# Minibinder variants against ribosomal protein bS6

The target was the bacterial small ribosomal subunit protein bS6.

Target sequence: MNRAYELMVIIDADVADAENKVVVDRVEELIGAAGGELSSTDRWGRRKFAYLINHKAEGYYVVFEFTADPAKLDPMDRFLRLADEVVRHKLIRLPEAEAERRSLAAMAAED

Starting minibinder: NSSESEEELRRSKKLMAKVLEDFLKEVENMSQEEILKEAKKYLKKAKEIAKRYKGATVLVVNAELIIEGYEEHGIDQREVIKGQIEMLKQ

Computed backbone of the complex, before any changes:
Amino acid sequence: MNRAYELMVIIDADVADAENKVVVDRVEELIGAAGGELSSTDRWGRRKFAYLINHKAEGYYVVFEFTADPAKLDPMDRFLRLADEVVRHKLIRLPEAEAERRSLAAMAAED
Amino acid sequence: NSSESEEELRRSKKLMAKVLEDFLKEVENMSQEEILKEAKKYLKKAKEIAKRYKGATVLVVNAELIIEGYEEHGIDQREVIKGQIEMLKQ
């Protein structure tokens, strides 16, 4: 059964826009492969870090909201852990009541 | 609904900035060791906040970075927090 999630990804801001897009597209693809549906992708912009984090000085923050099968999200987590351009990611499962409040529609498909 | 979602995110960002500003004030005169202890308490709060406010996962990441920065590098994380506040306010 699908569950609702919020995912934050911090992407190395020194990469070209095309590489940033590749990361975002891959996350969206992997959400779909997990039986999921993307609700929103919010780009928060770039920010310099106070110290090097994973050898990076600055990051682009992107926030995704989606539903997906929790049993099928490991490929996405692995991609984010291994991608050189990903500084950090954090996945939070949303309680059902909060998912409904955000209109992520019944923990499942948008139909 | 996308427009309503954008407004909700904006309101949530203001709340998150306030949470971080309050944390900065709370720890203003603390040693880094004391700040680490407060950041660990804050991490628990941030996880609960993230369940209720759109985009609030950033507070969890911030708390983890504060803890990691001090424990692994001995770095004063208040500058990280200030930067996050600035980002949230745009």
């Amino acid at each position: 059964m699908n569950r609702a999630y919020e995912l934050m990804v911090i992407i190395d801001a020194d990469v070209a826009d095309a590489e940033n897009k590749v990361v975002v597209d891959r996350v969206e693809e992997l959400i779909g492969a997990a039986g999921g549906e993307l609700s929103s992708t919010d780009r928060w912009g770039r920010r310099k870090f106070a110290y090097l984090i994973n050898h990076k000085a600055e990051g682009y923050y992107v926030v995704f909201e989606f539903t997906a099968d929790p049993a099928k999200l490991d490929p996405m987590d692995r991609f984010l852990r291994l991608a050189d351009e990903v500084v950090r990611h954090k996945l939070i499962r949303l309680p059902e009541a909060e998912a409904e409040r955000r209109s992520l529609a019944a923990m499942a498909a948008e139909d | 609904n996308s427009s309503e979602s954008e407004e909700e995110l904006r309101r949530s960002k203001k709340l998150m900035a306030k949470v971080l500003e309050d944390f900065l004030k709370e720890v203003e005169n603390m040693s880094q060791e004391e700040i680490l202890k407060e950041a660990k308490k804050y991490l628990k709060k941030a996880k609960e906040i993230a369940k209720r406010y759109k985009g609030a996962t950033v507070l969890v990441v911030n708390a983890e970075l504060i803890i990691e920065g001090y424990e692994e590098h001995g770095i004063d994380q208040r500058e990280v927090i200030k930067g996050q506040i600035e980002m949230l306010k745009q």

All structures and binding outcomes here were predicted computationally, and none was measured.

## L9Y/A56K/T57I

Of the starting design and the L9Y/A56K/T57I candidate, the better predicted binder was the starting design, by far. Binder Thr57 had hydrogen-bonded to target Glu6 through both backbone and side chain. Ile57 kept the surrounding packing without those bonds, and Lys56 lost the backbone bond that Ala56 had made to the same glutamate. These losses probably outweighed binder Tyr9's added contact with target Val63. The start remained the working design.

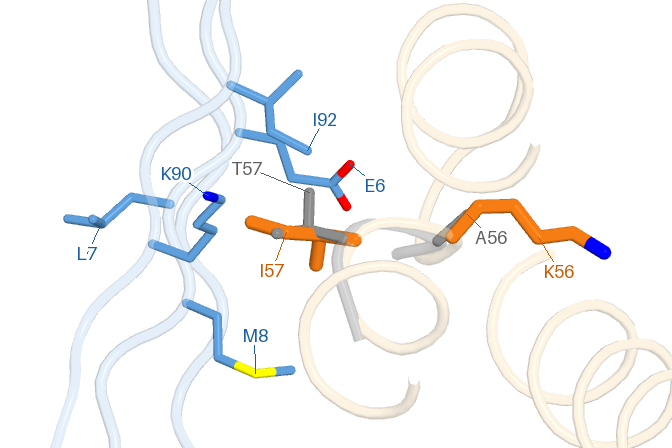
T57I and A56K beside target Glu6, Met8, Lys90 and Ile92, with old side chains gray, new ones orange and target residues blue. Here and below, any dashes link polar atoms that lie close in one sampled model; some don't hold up in repeat predictions, and the text doesn't count them.

## K54E/A56K/Q84D

Given K54E/A56K/Q84D, predicted binding dropped sharply. Binder Lys54 had formed a salt bridge with target Glu65, so reversing its charge may have turned attraction into repulsion. The candidate could not be placed reliably on the target, which left the role of each replacement uncertain.

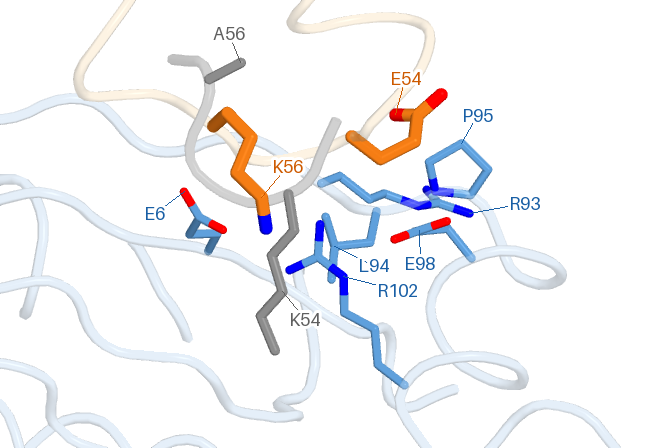
K54E and A56K near target Glu6, Glu98 and Arg102, with the old binder laid onto the new pose.

## Y53D/G55N/V80L

The Y53D/G55N/V80L form was predicted to perform worse than the working design. Binder positions 53 and 55 kept their backbone bonds to target Arg102 and Glu6, and Asn55 added contacts with target Asp42, Trp44 and Val63. Binder Leu80, however, only grazed target Ala50, against which Val80 had rested. That loss, or giving up a flexible loop glycine, may have offset the gains.

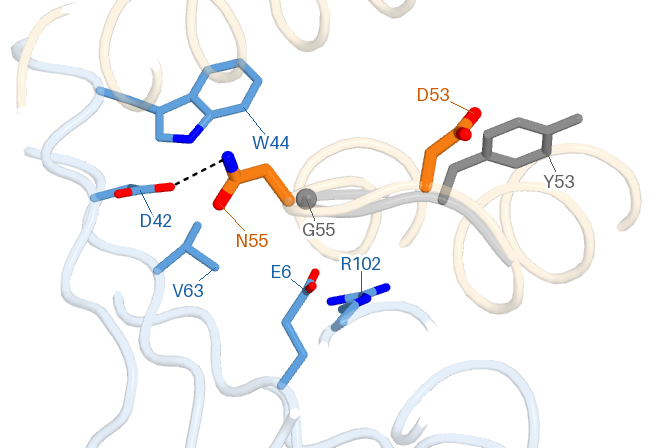
G55N and Y53D with target Glu6, Asp42, Trp44, Val63 and Arg102.

## E64D/V80S

The E64D/V80S candidate's affinity was estimated to be close to that of the working design, and it was not carried forward. Binder Asp64, though shorter than glutamate, preserved the salt bridge with target Lys90. Binder Ser80 made little contact with target Ala50, while binder Gln77 came to rest against target Tyr51. Charge seemed to matter more than length at position 64.

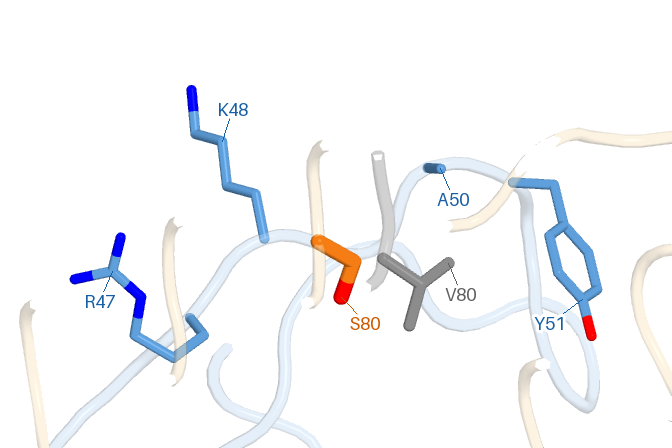
V80S with target Arg47, Lys48, Ala50 and Tyr51.

## E8Y/K13Y/I75L

With E8Y/K13Y/I75L, modelled affinity sank below that of the working design. Binder Tyr8 offered target Arg101 a hydrogen bond in place of the glutamate's salt bridge. Binder Lys13 and Ile75 had lain against target Trp44 and Tyr51, respectively, and neither successor held a steady contact. Reduced packing around these aromatic rings plausibly contributed.

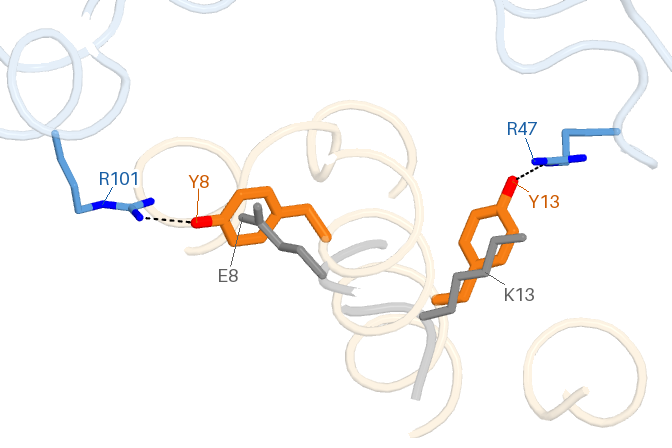
E8Y and K13Y with target Arg47 and Arg101, the old binder superimposed on the new pose.

## E8W/K54N/M87L

For predicted binding, E8W/K54N/M87L was strongly detrimental. It removed the binder charges that had paired with target Arg101 and Glu65, along with the methionine lying against target Arg47 and Tyr61. No dependable model of the complex emerged, so the lost salt bridges were only a possible cause.

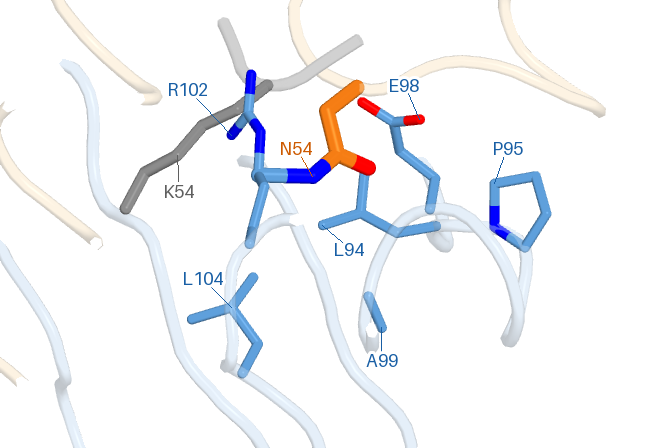
K54N near target Pro95, Glu98 and Arg102, with the old binder overlaid on the new pose.

## Y53E/E68D/M87W

Between the working design and Y53E/E68D/M87W, the better predicted binder was the candidate, which became the working design. In the binder's fourth helix, Trp87 kept methionine's contacts with target Arg47 and Tyr61, reached target Trp44 and hydrogen-bonded to the backbone of target Arg46. Binder Glu53 and Asp68 preserved the existing bonds to target Arg102 and Arg88.

Binder Ser12 and Lys13 also gained contacts with target Trp44, although binder Glu8 lost its salt bridge. The large indole ring was a plausible source of the improvement, but it was not tested alone.

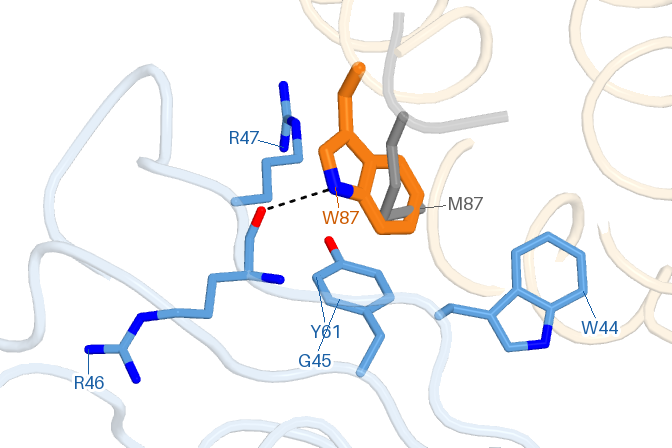
M87W with target Trp44, Arg46, Arg47 and Tyr61.

## E64Y/L65Y

Given E64Y/L65Y, computed binding fell far below that of the new working design. In the binder's third helix, Glu64 had paired with target Lys90, and Leu65 had sat against target Ile53. Adjacent tyrosines removed the charge and may have been too bulky, though the candidate's placement was too uncertain to confirm this.

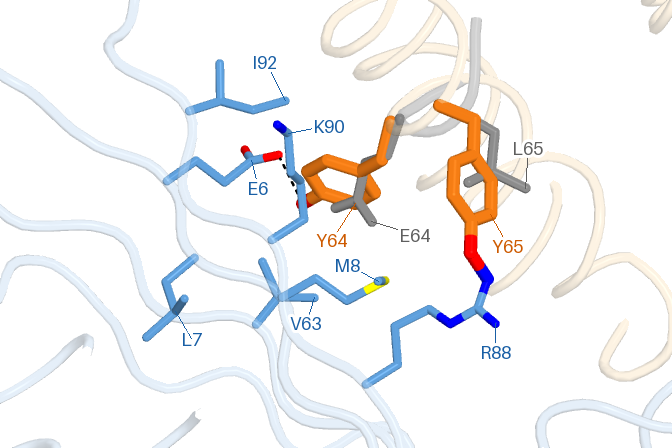
E64Y and L65Y near target Met8, Arg88 and Lys90, with the old binder laid onto the new pose.

## E64Y/H73L/Q84F

The E64Y/H73L/Q84F form was predicted to perform much worse than the working design. The binder again lost its acidic partner for target Lys90, this time with Leu65 intact, and also gave up the histidine that had touched target Tyr51. No reliable binding arrangement was found, but the recurrence of E64Y cast suspicion on that replacement.

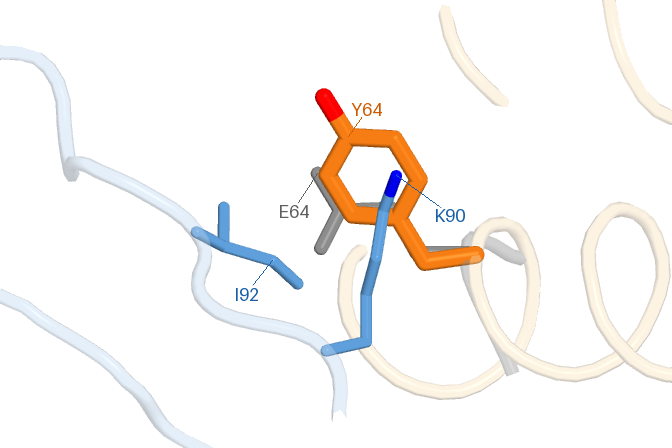
E64Y with target Lys90 and Ile92, the old binder superimposed on the new pose.

## T57V/D68E

The T57V/D68E candidate's affinity was estimated to be higher than that of the working design, and both replacements were kept. Binder Val57, near the start of the third helix, gave up threonine's side-chain hydrogen bond to target Glu6 but retained the backbone bond. It touched target Val63 as well as Met8, Lys90 and Ile92, a largely nonpolar surface that may suit a methyl better than a hydroxyl.

The restored binder Glu68 kept the salt bridge to target Arg88 and also reached target Tyr51, so either replacement could have helped.

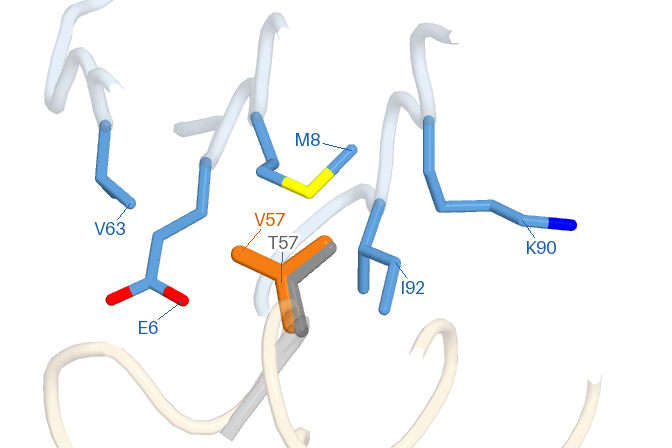
T57V with target Glu6, Met8, Val63, Lys90 and Ile92.

## Y42L/E53Y/W87M

With Y42L/E53Y/W87M, modelled affinity rose above that of the working design, and this candidate took its place. Binder Tyr53 and Met87 were returns to the starting residues. Met87 lost tryptophan's contacts with target Trp44 and Arg46 but made a backbone bond to target Arg47, and binder Ala56 regained a backbone bond to target Glu6.

Position 42, in the binder's second helix, had no stable target contact before or after. Leucine might have acted through the binder's own fold, but the contacts did not clearly explain the gain.

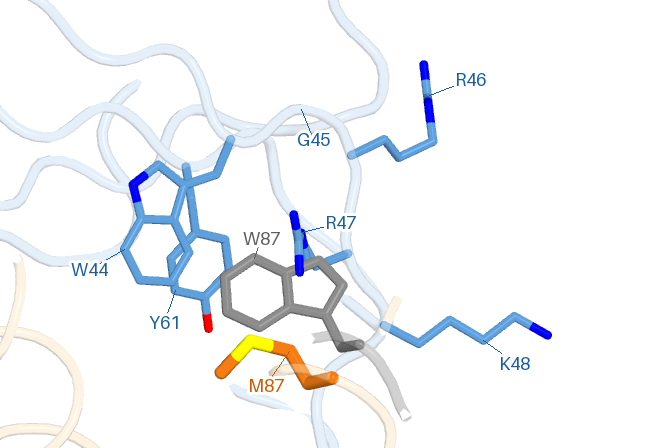
W87M with target Trp44, Arg46, Arg47 and Tyr61.

## L9F/E64R/M87Q

For predicted binding, L9F/E64R/M87Q was highly detrimental relative to the working design. Binder Arg64 put a positive charge beside target Lys90, where a salt bridge had been. Binder Gln87 hydrogen-bonded to target Arg47 but lost contact with target Tyr61, while binder Phe9 kept leucine's partners. Charge repulsion seemed the likeliest cause.

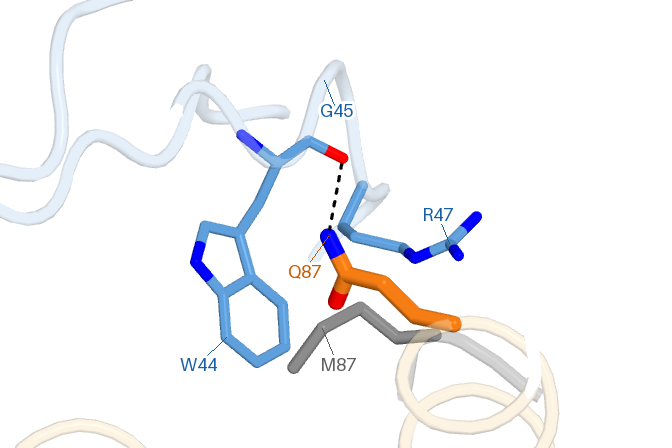
M87Q with target Trp44, Gly45 and Arg47, the old binder overlaid on the new pose.

## V57N/G69E/M87W

Of the working design and V57N/G69E/M87W, the working design was by far the better predicted binder. Binder Asn57 bonded to the backbone of target Lys90, but binder positions 56 and 57 both lost their backbone bonds to target Glu6. Binder Glu69 lay against target Tyr51 without glycine's backbone bond. Trp87 recovered its earlier contacts, which apparently could not compensate.

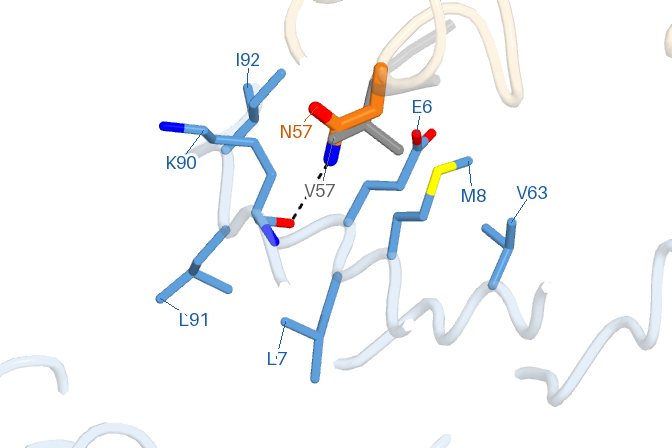
V57N with target Glu6, Met8, Lys90 and Ile92.

## Y53R/L65V/L88P

Given Y53R/L65V/L88P, expected binding dropped steeply, and the complex could not be modelled with confidence. Binder Leu65 had rested against target Tyr51 and Ile53, and binder Leu88 against target Trp44. Valine has less reach, proline can disrupt a helix, and binder Arg53 might have repelled target Arg102, so any of the replacements could have contributed.

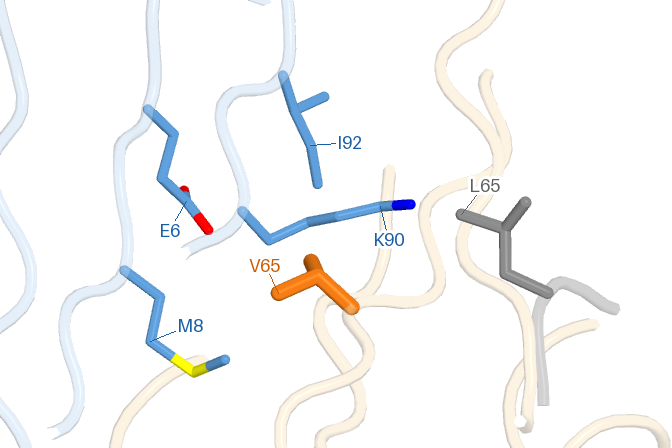
L65V near target Glu6, Met8, Lys90 and Ile92, with the old binder laid onto the new pose.

## A50Y/L65M/I75M

The A50Y/L65M/I75M form was predicted to perform far worse than the working design. Binder Met65 kept the backbone bond to target Tyr51, but its packing shifted from target Tyr51 and Ile53 to Phe49. Binder Met75 touched target Ala50 and Tyr51, while binder Tyr50 found no steady partner. Elsewhere, binder Lys54 lost a salt bridge to target Asp42 and binder Val58 left target Met8, suggesting a wider disturbance of the fit.

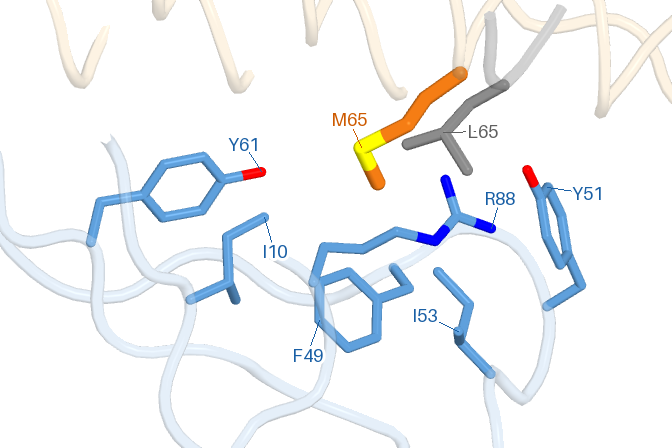
L65M with target Phe49, Tyr51, Ile53 and Arg88.

## K54N/E64Q/M87D

The K54N/E64Q/M87D candidate's affinity was estimated to be much lower than that of the working design. Neutral amides removed binder Lys54's salt bridges with target Asp42 and Glu65, and binder Glu64's with target Lys90. Binder Asp87 gained a salt bridge to target Arg47 but lost contact with target Tyr61. The new ion pair apparently fell well short of replacing the old ones.

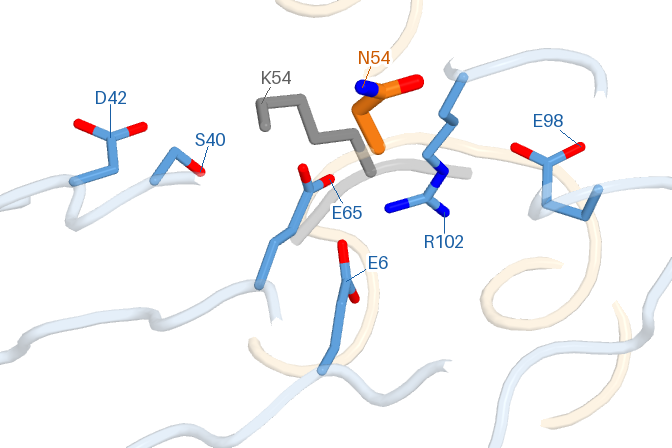
K54N with target Asp42, Glu65 and Arg102.

## The final design

The best design overall was the one reached with Y42L/E53Y/W87M.

Final sequence: NSSESEEELRRSKKLMAKVLEDFLKEVENMSQEEILKEAKKLLKKAKEIAKRYKGAVVLVVNAELIIEGYEEHGIDQREVIKGQIEMLKQ

After the reversions, it differed from the start only by Y42L/T57V. It was predicted to bind far better than the start, with a confidently modelled interface, although neither replacement was tested alone.

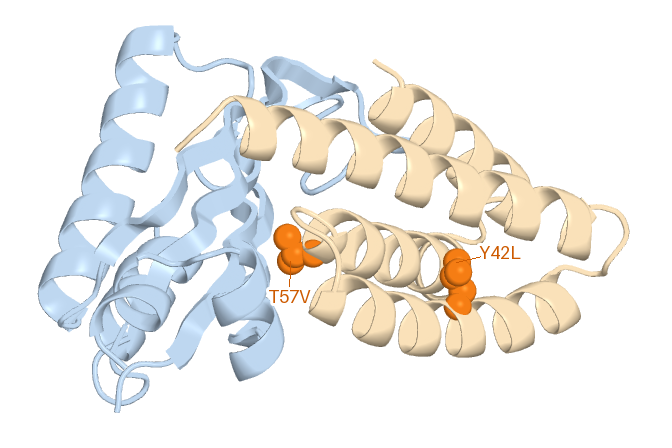
The final complex, with the target pale blue, the binder pale orange and the Y42L/T57V side chains as orange spheres.

## What bS6 wants from a binder

The predictions favored complementary charges on the binder: lysine at 54 for target Asp42 and Glu65, an acid at 64 for target Lys90, and an acid at 68 for target Arg88. Aspartate and glutamate both appeared tolerated at the acidic positions. At binder position 57 they favored a compact side chain, valine in the best design, that fitted against target Met8 and Ile92 while the backbone of binder residues 55 to 57 bonded to target Glu6.

Nonpolar binder residues carried much of the remaining modelled interface. Leu9, Val58 and Leu88 met target Trp44, Val61 met target Met8, and Leu65, Ile75 and Val80 gathered around target Tyr51. Methionine or tryptophan at binder position 87 covered target Arg47 and Tyr61.

The predictions disfavored candidates that removed or reversed the charge at binder position 54 or 64, replaced Leu65, or put isoleucine or asparagine at 57, where both lost the backbone bond to target Glu6. Because every candidate combined replacements, these preferences were inferred from recurring patterns.